# An antibody Fv against holo-[acyl-carrier-protein] synthase

The target is holo-[acyl-carrier-protein] synthase from Anaeromyxobacter dehalogenans.

Target sequence: MILGLGLDVVEVARIQRILAGPPARAERFLARVFAPAERAYCDARQDRATRYAARFAAKEAAVKALGTPEGVRWLDLVVERGTGAPSLALDGVAADAARRMGVARVHLTLTHDGGVAVAAVILEGAGP

Starting Fv, numbered sequentially along each chain: VH: QVQLQESGPGLVKPSETLSLTCTVSGFSISRSDLHWVRQAPGKGLEWLGVIFSGGDTDYNTPFTSRLTISVDTSKNQFSLKLSSVTAADTAVYYCAREFLGWLLHWGQGTLVTVSS VL: EIVLTQSPDFQSVTPKEKVTITCRASQSVGSHLHWYQQKPDQSPKLLIKHANTLQSGIPSRFSGSGSGTDFTLTINSLEAEDAATYYCQQSDGDPLTFGQGTKLEIK

Co-folded model of the target and the binder:
């Protein structure tokens, strides 16, 4: 059973402007929004702004799918990269909200092209 | 049951330091991003700065040399100090709690008048 | 710094009418644009978050739309208690900034 659906689009240029701005403010943005593992992944890539944009879109899509729970933080939502497709881990307020909804699985897909990054999140409950 | 309440002197002399405290309840201050916003009489809202859950601060550019925001987690309080005040600093001062960029919980505000 | 310009600055309105307030950002803020209502001698109250998401407890006559640089707050059937000043605020860039405000009064 689908319990929630979220979609978001992030312009890579928005992320690029933040990263090109004052270094202290750029560092603060990255630290507030992205977990250390996400930053390590993105910073290792040639077009790191695109990778950050995709992760930000994933977090925004997840927040929408959860119904924008009160008190949720960006760090409650972490994009993980294993050997397969990227996945989304929930913690804190986001995890509490998912539990109250009856979420059993979180599905994430990401793509980027033409200067934008897009993410979709589906929250699936238990059952057939 | 979330509450924020500003407190401090309502009158401050020019050139002195304006000092306010926001006392919070109903949430963890150490895991919150907390802001100060002011509003001069008859004017719009002006963002002053934030203290993030990790203890870092960011201040609006005109205030970087005069503003200090700090937190005392043991008292569930965070504070504002604005040095070298003038009549232009007369305003209602609000504390507020941020969620993902929006300011959801606000204190009721306290008027501070800068006058001799 | 991202400048938010609201329009109009002031509007005198009749109950039951549809009211539209706009906010234009000097650069794209994506969906990171929020709306507040402030009544006299009160704190601002969040109405709309993330461009178009209605805050819990806010009447459904309020709605938000837009993305990027152009945003709209709509009141679909104005009620007398909606007389207030309305602010947009962006959280995409540092520093956090507010629009100059739009005052609605009842005719």
């Amino acid at each position: 059973m689908i319990l929630g659906l979220g979609l978001d689009v992030v312009e890579v240029a928005r992320i690029q402007r933040i990263l090109a701005g004052p270094p202290a403010r750029a560092e603060r943005f990255l630290a507030r929004v992205f977990a250390p593992a996400e930053r390590a992944y993105c910073d290792a890539r040639q077009d790191r702004a695109t990778r950050y944009a995709a992760r930000f879109a994933a977090k925004e899509a997840a927040v929408k799918a959860l119904g924008t729970p009160e008190g949720v933080r960006w760090l409650d939502l972490v994009v993980e990269r294993g050997t397969g497709a990227p996945s989304l881990a929930l913690d804190g307020v986001a995890a509490d909200a998912a539990r109250r909804m009856g979420v059993a699985r979180v599905h994430l897909t990401l793509t980027h092209d033409g200067g934008v990054a897009v993410a979709a999140v589906i929250l699936e409950g238990a059952g057939p | 049951q979330v509450q924020l309440q500003e407190s401090g002197p309502g009158l401050v002399k020019p050139s002195e330091t304006l000092s306010l405290t926001c006392t919070v309840s109903g949430f963890s201050i150490s895991r919150s991003d907390l802001h100060w916003v002011r509003q001069a009489p008859g004017k719009g809202l002006e963002w002053l700065g934030v203290i993030f859950s990790g203890g870092d601060t960011d201040y609006n550019t005109p205030f970087t040399s005069r503003l200090t925001i700090s937190v005392d987690t043991s008292k569930n309080q965070f504070s504002l100090k604005l040095s070298s005040v003038t009549a232009a600093d007369t305003a209602v001062y609000y504390c507020a709690r941020e969620f993902l960029g929006w300011l959801l919980h606000w204190g009721q505000g306290t008027l501070v008048t800068v006058s001799s | 710094e991202i400048v938010l310009t609201q329009s109009p600055d002031f509007q005198s309105v009749t109950p039951k009418e549809k009211v539209t307030i706009t906010c234009r950002a000097s650069q794209s803020v994506g969906s990171h644009l929020h709306w507040y209502q402030q009544k006299p001698d009160q704190s601002p109250k969040l109405l709309i978050k993330h461009a178009n998401t209605l805050q819990s407890g806010i009447p459904s006559r309020f709605s938000g739309s837009g993305s990027g640089t152009d945003f709209t707050l709509t009141i679909n059937s104005l009620e007398a208690e909606d007389a207030a000043t309305y602010y947009c605020q962006q959280s995409d860039g540092d520093p956090l900034t507010f629009g100059q405000g739009t005052k609605l009064e009842i005719k």

All structures and shifts in binding described here come from computation, not experiment.

## The CDR-H3 pocket and the target's arginines

Round 1 makes the change heavy-chain L100->D in CDR-H3, where the leucine rests in a pocket formed by target V63, V72, R73 and W74. Computed binding goes down sharply. The variant cannot be placed reliably on the target, probably because a short, charged side chain is costly to bury against a largely nonpolar surface.

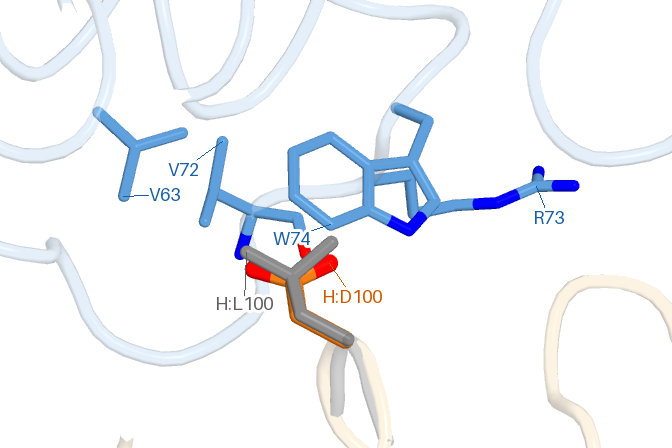
Heavy-chain L100->D, laid onto the earlier pose beside target V63, V72, R73 and W74, with the old side chain gray, the new one orange and target residues blue. Only one of the repeated predictions is pictured each time, with dashes for its possible hydrogen bonds; the discussion ignores those that don't recur across predictions.

Round 2 tries light-chain S28->E in CDR-L1, where the serine's backbone hydrogen-bonds to target R17. The change is predicted to be neutral. The glutamate lies near target E11, whose like charge may cancel any attraction to nearby arginines. The serine stays.

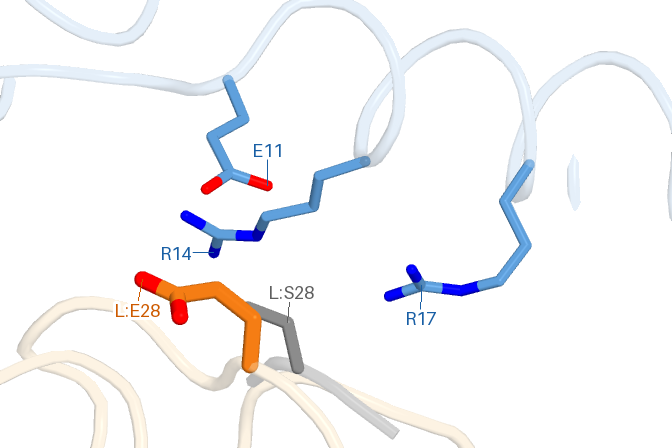
Light-chain S28->E, with target E11, R14 and R17.

Round 3 pairs heavy-chain E98->R with light-chain D92->A. The glutamate forms a salt bridge with target R32, while the aspartate both packs against and pairs with target R14. Computed binding holds about level, and the starting Fv remains the best design so far. The new arginine faces the like charge of target R32, and the alanine keeps only the packing. New hydrogen bonds, from the heavy-chain Y59 backbone to target R25 and from light-chain Q27 to target R17, may compensate, or the two salt bridges may simply be worth little.

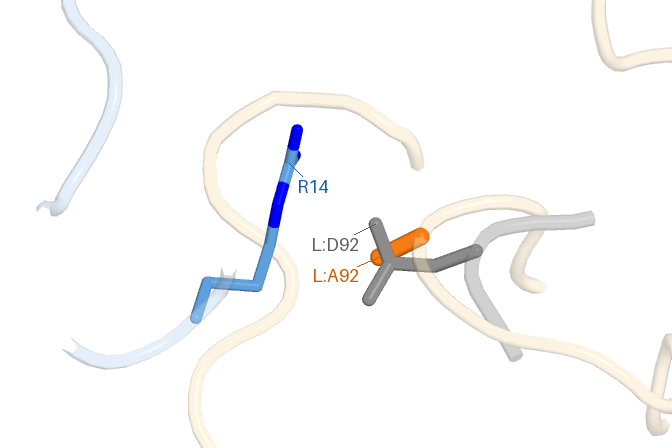
Light-chain D92->A, with target R14.

## Around target E60

Round 4 returns to the leucine lying against target V63, V72, R73 and W74, with heavy-chain L100->Y. This is expected to enhance affinity, and it gives the best design so far. Tyrosine keeps the leucine's partners and also reaches target E60, packing against it and forming a hydrogen bond. Its ring plausibly suits the nonpolar pocket while its hydroxyl serves the acid at the edge. Elsewhere, light-chain H32 and H50 settle against target E60 and T68 respectively, and the heavy-chain Y59 backbone bonds to target R25.

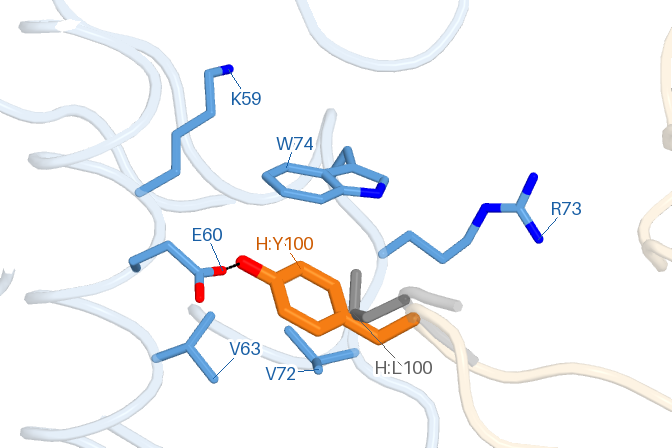
Heavy-chain L100->Y, with target K59, E60, V63, V72, R73 and W74.

Round 5 combines heavy-chain D33->E with light-chain H32->N. At this stage the aspartate only grazes target R32 and R73, while the histidine hydrogen-bonds to target E60 and lies against E60 and W74. The modelled interface improves, and both changes are carried forward. The glutamate still only grazes the arginines, the asparagine keeps the hydrogen bond without the packing, and heavy-chain R97 comes near the like-charged target R73. These contacts do not explain the gain, and neither change can be credited alone.

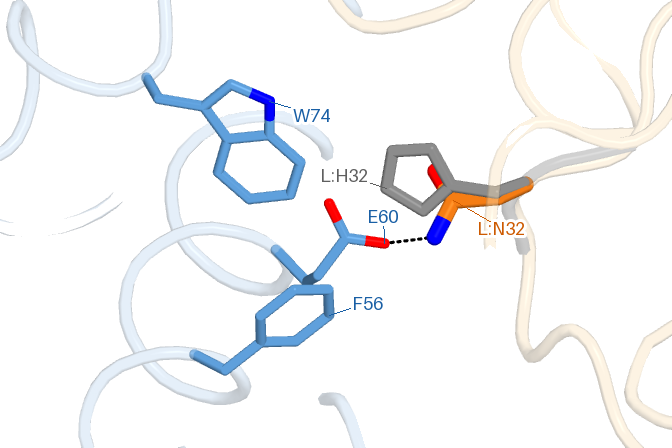
Light-chain H32->N, with target F56, E60 and W74.

Round 6 makes two light-chain changes, S28->T and N32->M. The serine now just brushes target E11, and the asparagine hydrogen-bonds to target E60. Affinity is expected to stay much the same, so neither is kept. Threonine rests against target R14, while methionine makes only glancing contact with target R14, E60 and W74. Light-chain H50 gains packing against target E60, and light-chain D92 loses a backbone hydrogen bond to target R14. The asparagine's bond may be dispensable, or the added packing may offset its loss.

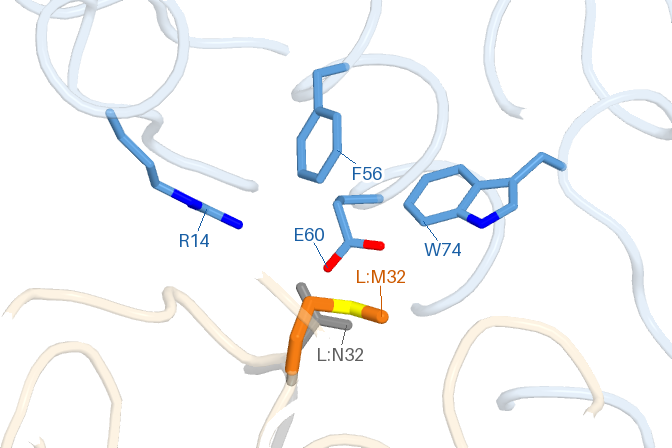
Light-chain N32->M, with target R14, F56, E60 and W74.

Round 7 applies heavy-chain Y100->L to the tyrosine that spans the pocket and bonds to target E60. The result is a large predicted loss, and tyrosine stays. Leucine still meets target V63, V72, R73 and W74 but no longer reaches E60. Heavy-chain W102 also loses its packing against target V72, as does light-chain H50 against target T68. Together with round 4, this suggests that the tyrosine both supplies its own contacts and helps seat its neighbours.

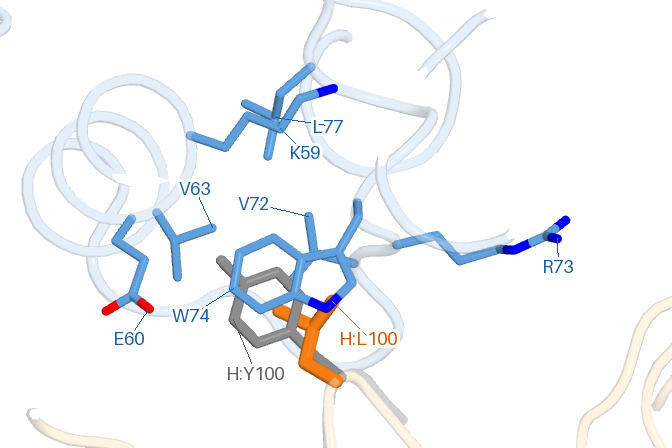
Heavy-chain Y100->L, with target residues including E60, V63, V72, R73 and W74.

## Side chains facing target R32 and T68

Round 8 joins heavy-chain E33->D to light-chain K49->E. The glutamate lightly touches target R32 and R73, and the lysine, a framework residue, lies against target T68. The modelled interface deteriorates badly, and the pair is dropped. The Fv adopts a different pose, in which heavy-chain D33 has no consistent partner and light-chain E49 forms a salt bridge with target R17. Reversing the lysine's charge may disfavour the original placement, though the two effects cannot be separated. A new salt bridge need not mean a better interface.

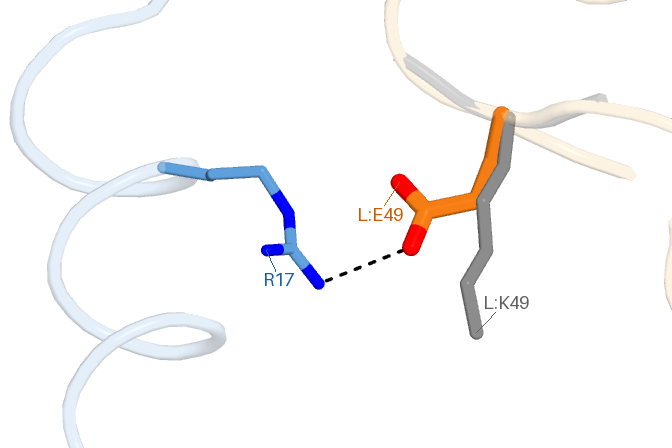
Light-chain K49->E, with target R17 and the earlier binder laid onto the new pose.

Round 9 shortens the acid that pairs with target R32, through heavy-chain E98->D. Computed binding scarcely moves, and glutamate is retained. The aspartate gives up the salt bridge, and its backbone hydrogen-bonds to target R73. Heavy-chain E33 now packs against target R32, while light-chain D92 loses its backbone bond to target R14. As in round 3, the bridge appears replaceable.

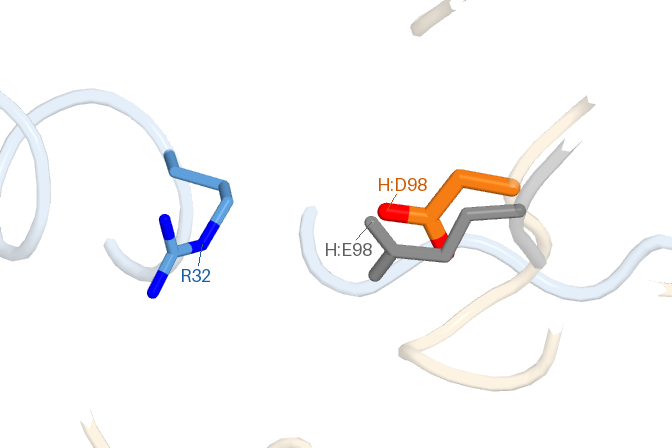
Heavy-chain E98->D, with target R32.

Round 10 tests heavy-chain E33->R in CDR-H1, where the glutamate skims target R32 and R73. The change is predicted to be strongly deleterious and is discarded. No dependable binding arrangement emerges, plausibly because a bulky positive side chain is repelled by those arginines. Charge acts at a distance, so even a position with little direct contact can be restrictive.

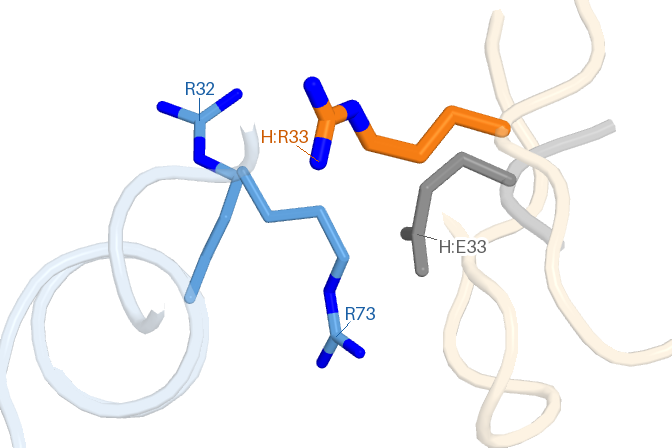
Heavy-chain E33->R, with target R32 and R73.

Round 11 introduces light-chain H50->D in CDR-L2. The histidine hydrogen-bonds to target E60 and sits against target K64 and T68. The change is expected to reduce affinity greatly, so histidine remains. The variant's position on the target is uncertain, leaving no contacts to interpret. A reasonable inference is that aspartate sacrifices the ring's packing and puts a negative charge beside target E60.

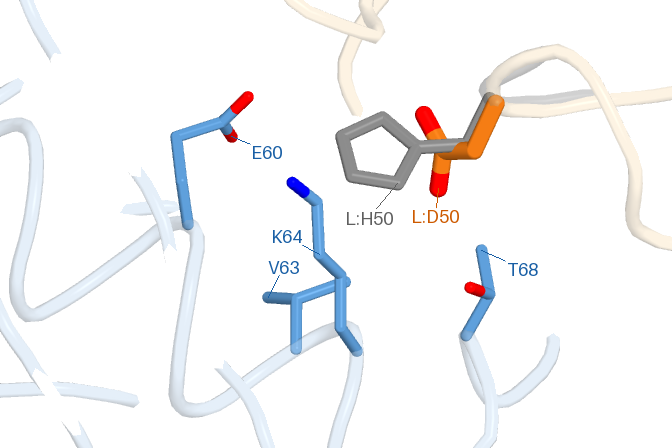
Light-chain H50->D, laid onto the earlier pose, with target E60, V63, K64 and T68.

## The target's E70 loop and its R28 and R32 patch

Round 12 makes light-chain Q55->V, replacing a CDR-L2 glutamine that hydrogen-bonds to target E70. Computed binding goes up, making this the best design so far. Valine hardly reaches target E70, but heavy-chain W102 and light-chain K49 now pack against that residue, and the tryptophan also hydrogen-bonds to its backbone. Heavy-chain L104 loses its packing there, and light-chain D92 loses its backbone bond to target R14. The benefit may be indirect, with the smaller side chain letting the target loop settle against other partners.

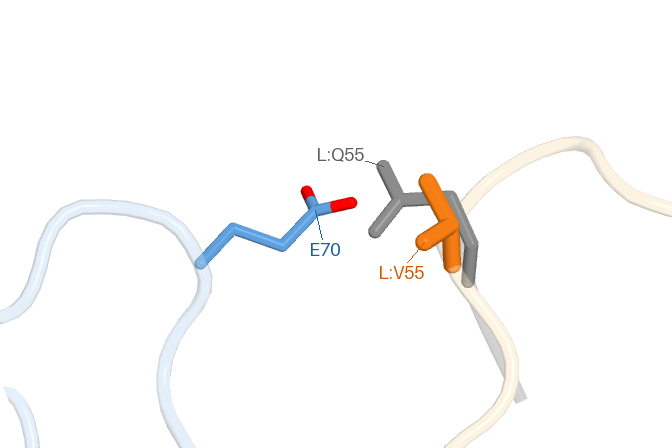
Light-chain Q55->V, with target E70.

Round 13 tries heavy-chain Y100->V, at the tyrosine touching target E60, V63, V72, R73 and W74. A steep predicted loss follows, and tyrosine is kept. The variant finds no convincing placement. Valine is nonpolar, but it is probably too short to fill the pocket, and its side chain cannot hydrogen-bond to target E60.

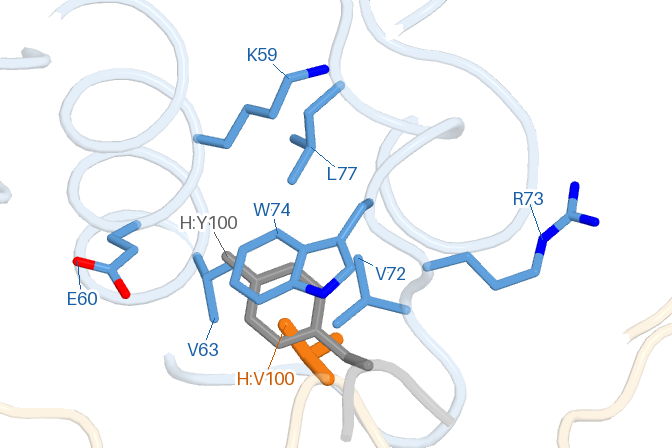
Heavy-chain Y100->V, with target residues including E60, V63, V72, R73 and W74.

Round 14 moves to CDR-H2 with heavy-chain D56->I, where the aspartate lies against target R28. The modelled interface is about as good as before, and the change is not adopted. Isoleucine packs against the same arginine, which suggests that this contact depends little on charge.

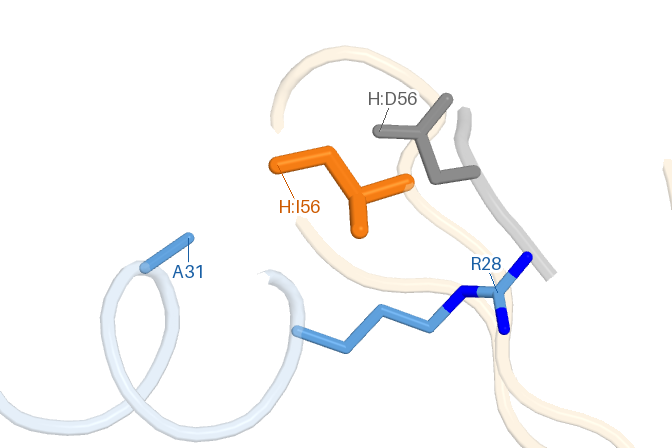
Heavy-chain D56->I, with target R28 and A31.

Round 15 repeats heavy-chain E98->D, now with light-chain V55 present, again at the salt bridge to target R32. It is predicted to be neutral, and glutamate stays. This time the aspartate merely brushes target R73. Heavy-chain E33 packs against target R32 and heavy-chain Y100 gains a backbone-to-backbone hydrogen bond with target V72, while heavy-chain R31 loses its backbone bond to target R73. These small trades seem to balance.

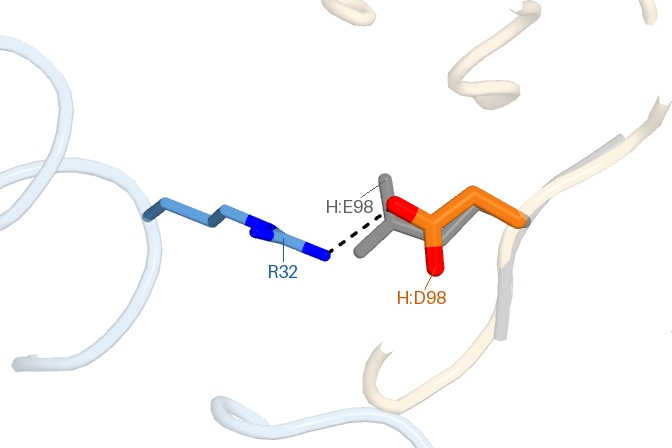
Heavy-chain E98->D, shown beside target R32.

Round 16 makes heavy-chain F99->N in CDR-H3, where the phenylalanine covers target G71. Computed binding goes down, and the change is set aside. Asparagine has only faint contact with target E70, G71 and V72. Heavy-chain L104 regains packing against target E70, but light-chain K49 loses its own, and heavy-chain W102 loses its bond to that residue's backbone. Glycine leaves the backbone exposed, and a broad ring probably covers such a surface better than a small amide does.

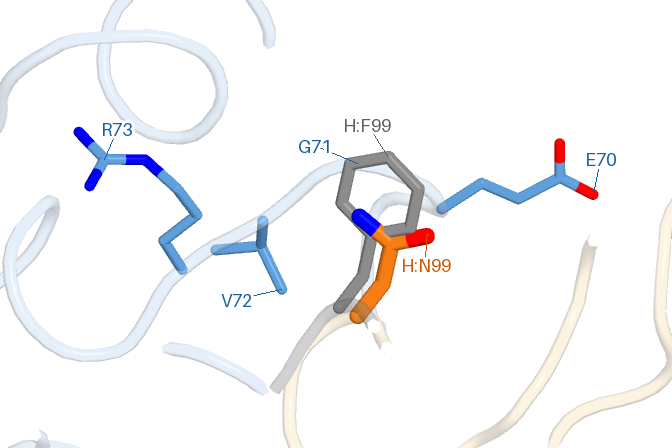
Heavy-chain F99->N, with target E70, G71, V72 and R73.

## The interface as a whole

The best design overall comes from round 12 and carries heavy-chain D33->E and L100->Y with light-chain H32->N and Q55->V. Its predicted binding is far better than that of the starting Fv, and its interface is modelled with confidence.

Final Fv: VH: QVQLQESGPGLVKPSETLSLTCTVSGFSISRSELHWVRQAPGKGLEWLGVIFSGGDTDYNTPFTSRLTISVDTSKNQFSLKLSSVTAADTAVYYCAREFYGWLLHWGQGTLVTVSS VL: EIVLTQSPDFQSVTPKEKVTITCRASQSVGSNLHWYQQKPDQSPKLLIKHANTLVSGIPSRFSGSGSGTDFTLTINSLEAEDAATYYCQQSDGDPLTFGQGTKLEIK

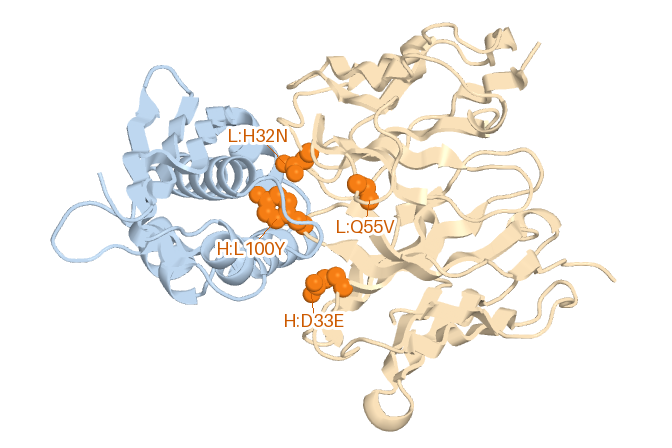
The whole final complex, with the target pale blue, the binder pale orange and the side chains that differ from the start as orange spheres.

The predictions most clearly favor a large side chain at heavy-chain position 100 that can pack against target V63, V72, R73 and W74 while hydrogen-bonding to target E60. Tyrosine does both and outperforms leucine, while valine and aspartate fare very poorly. They also favor keeping the aromatic heavy-chain F99 over target G71, and light-chain H50 as a polar ring among target E60, K64 and T68. At light-chain position 55, the small, nonpolar valine is preferred to glutamine, apparently leaving target E70 to heavy-chain W102 and light-chain K49. Heavy-chain E33 and light-chain N32 are supported as a pair.

The modelled salt bridges from heavy-chain E98 and light-chain D92 look less essential, and heavy-chain position 56 and light-chain position 28 tolerate the alternatives tried. The predictions argue against an acid near target E60, whether at heavy-chain position 100 or light-chain position 50, and against arginine at heavy-chain position 33, facing target R32 and R73. An acid at light-chain position 49 is also suspect, although it is tested only alongside another change.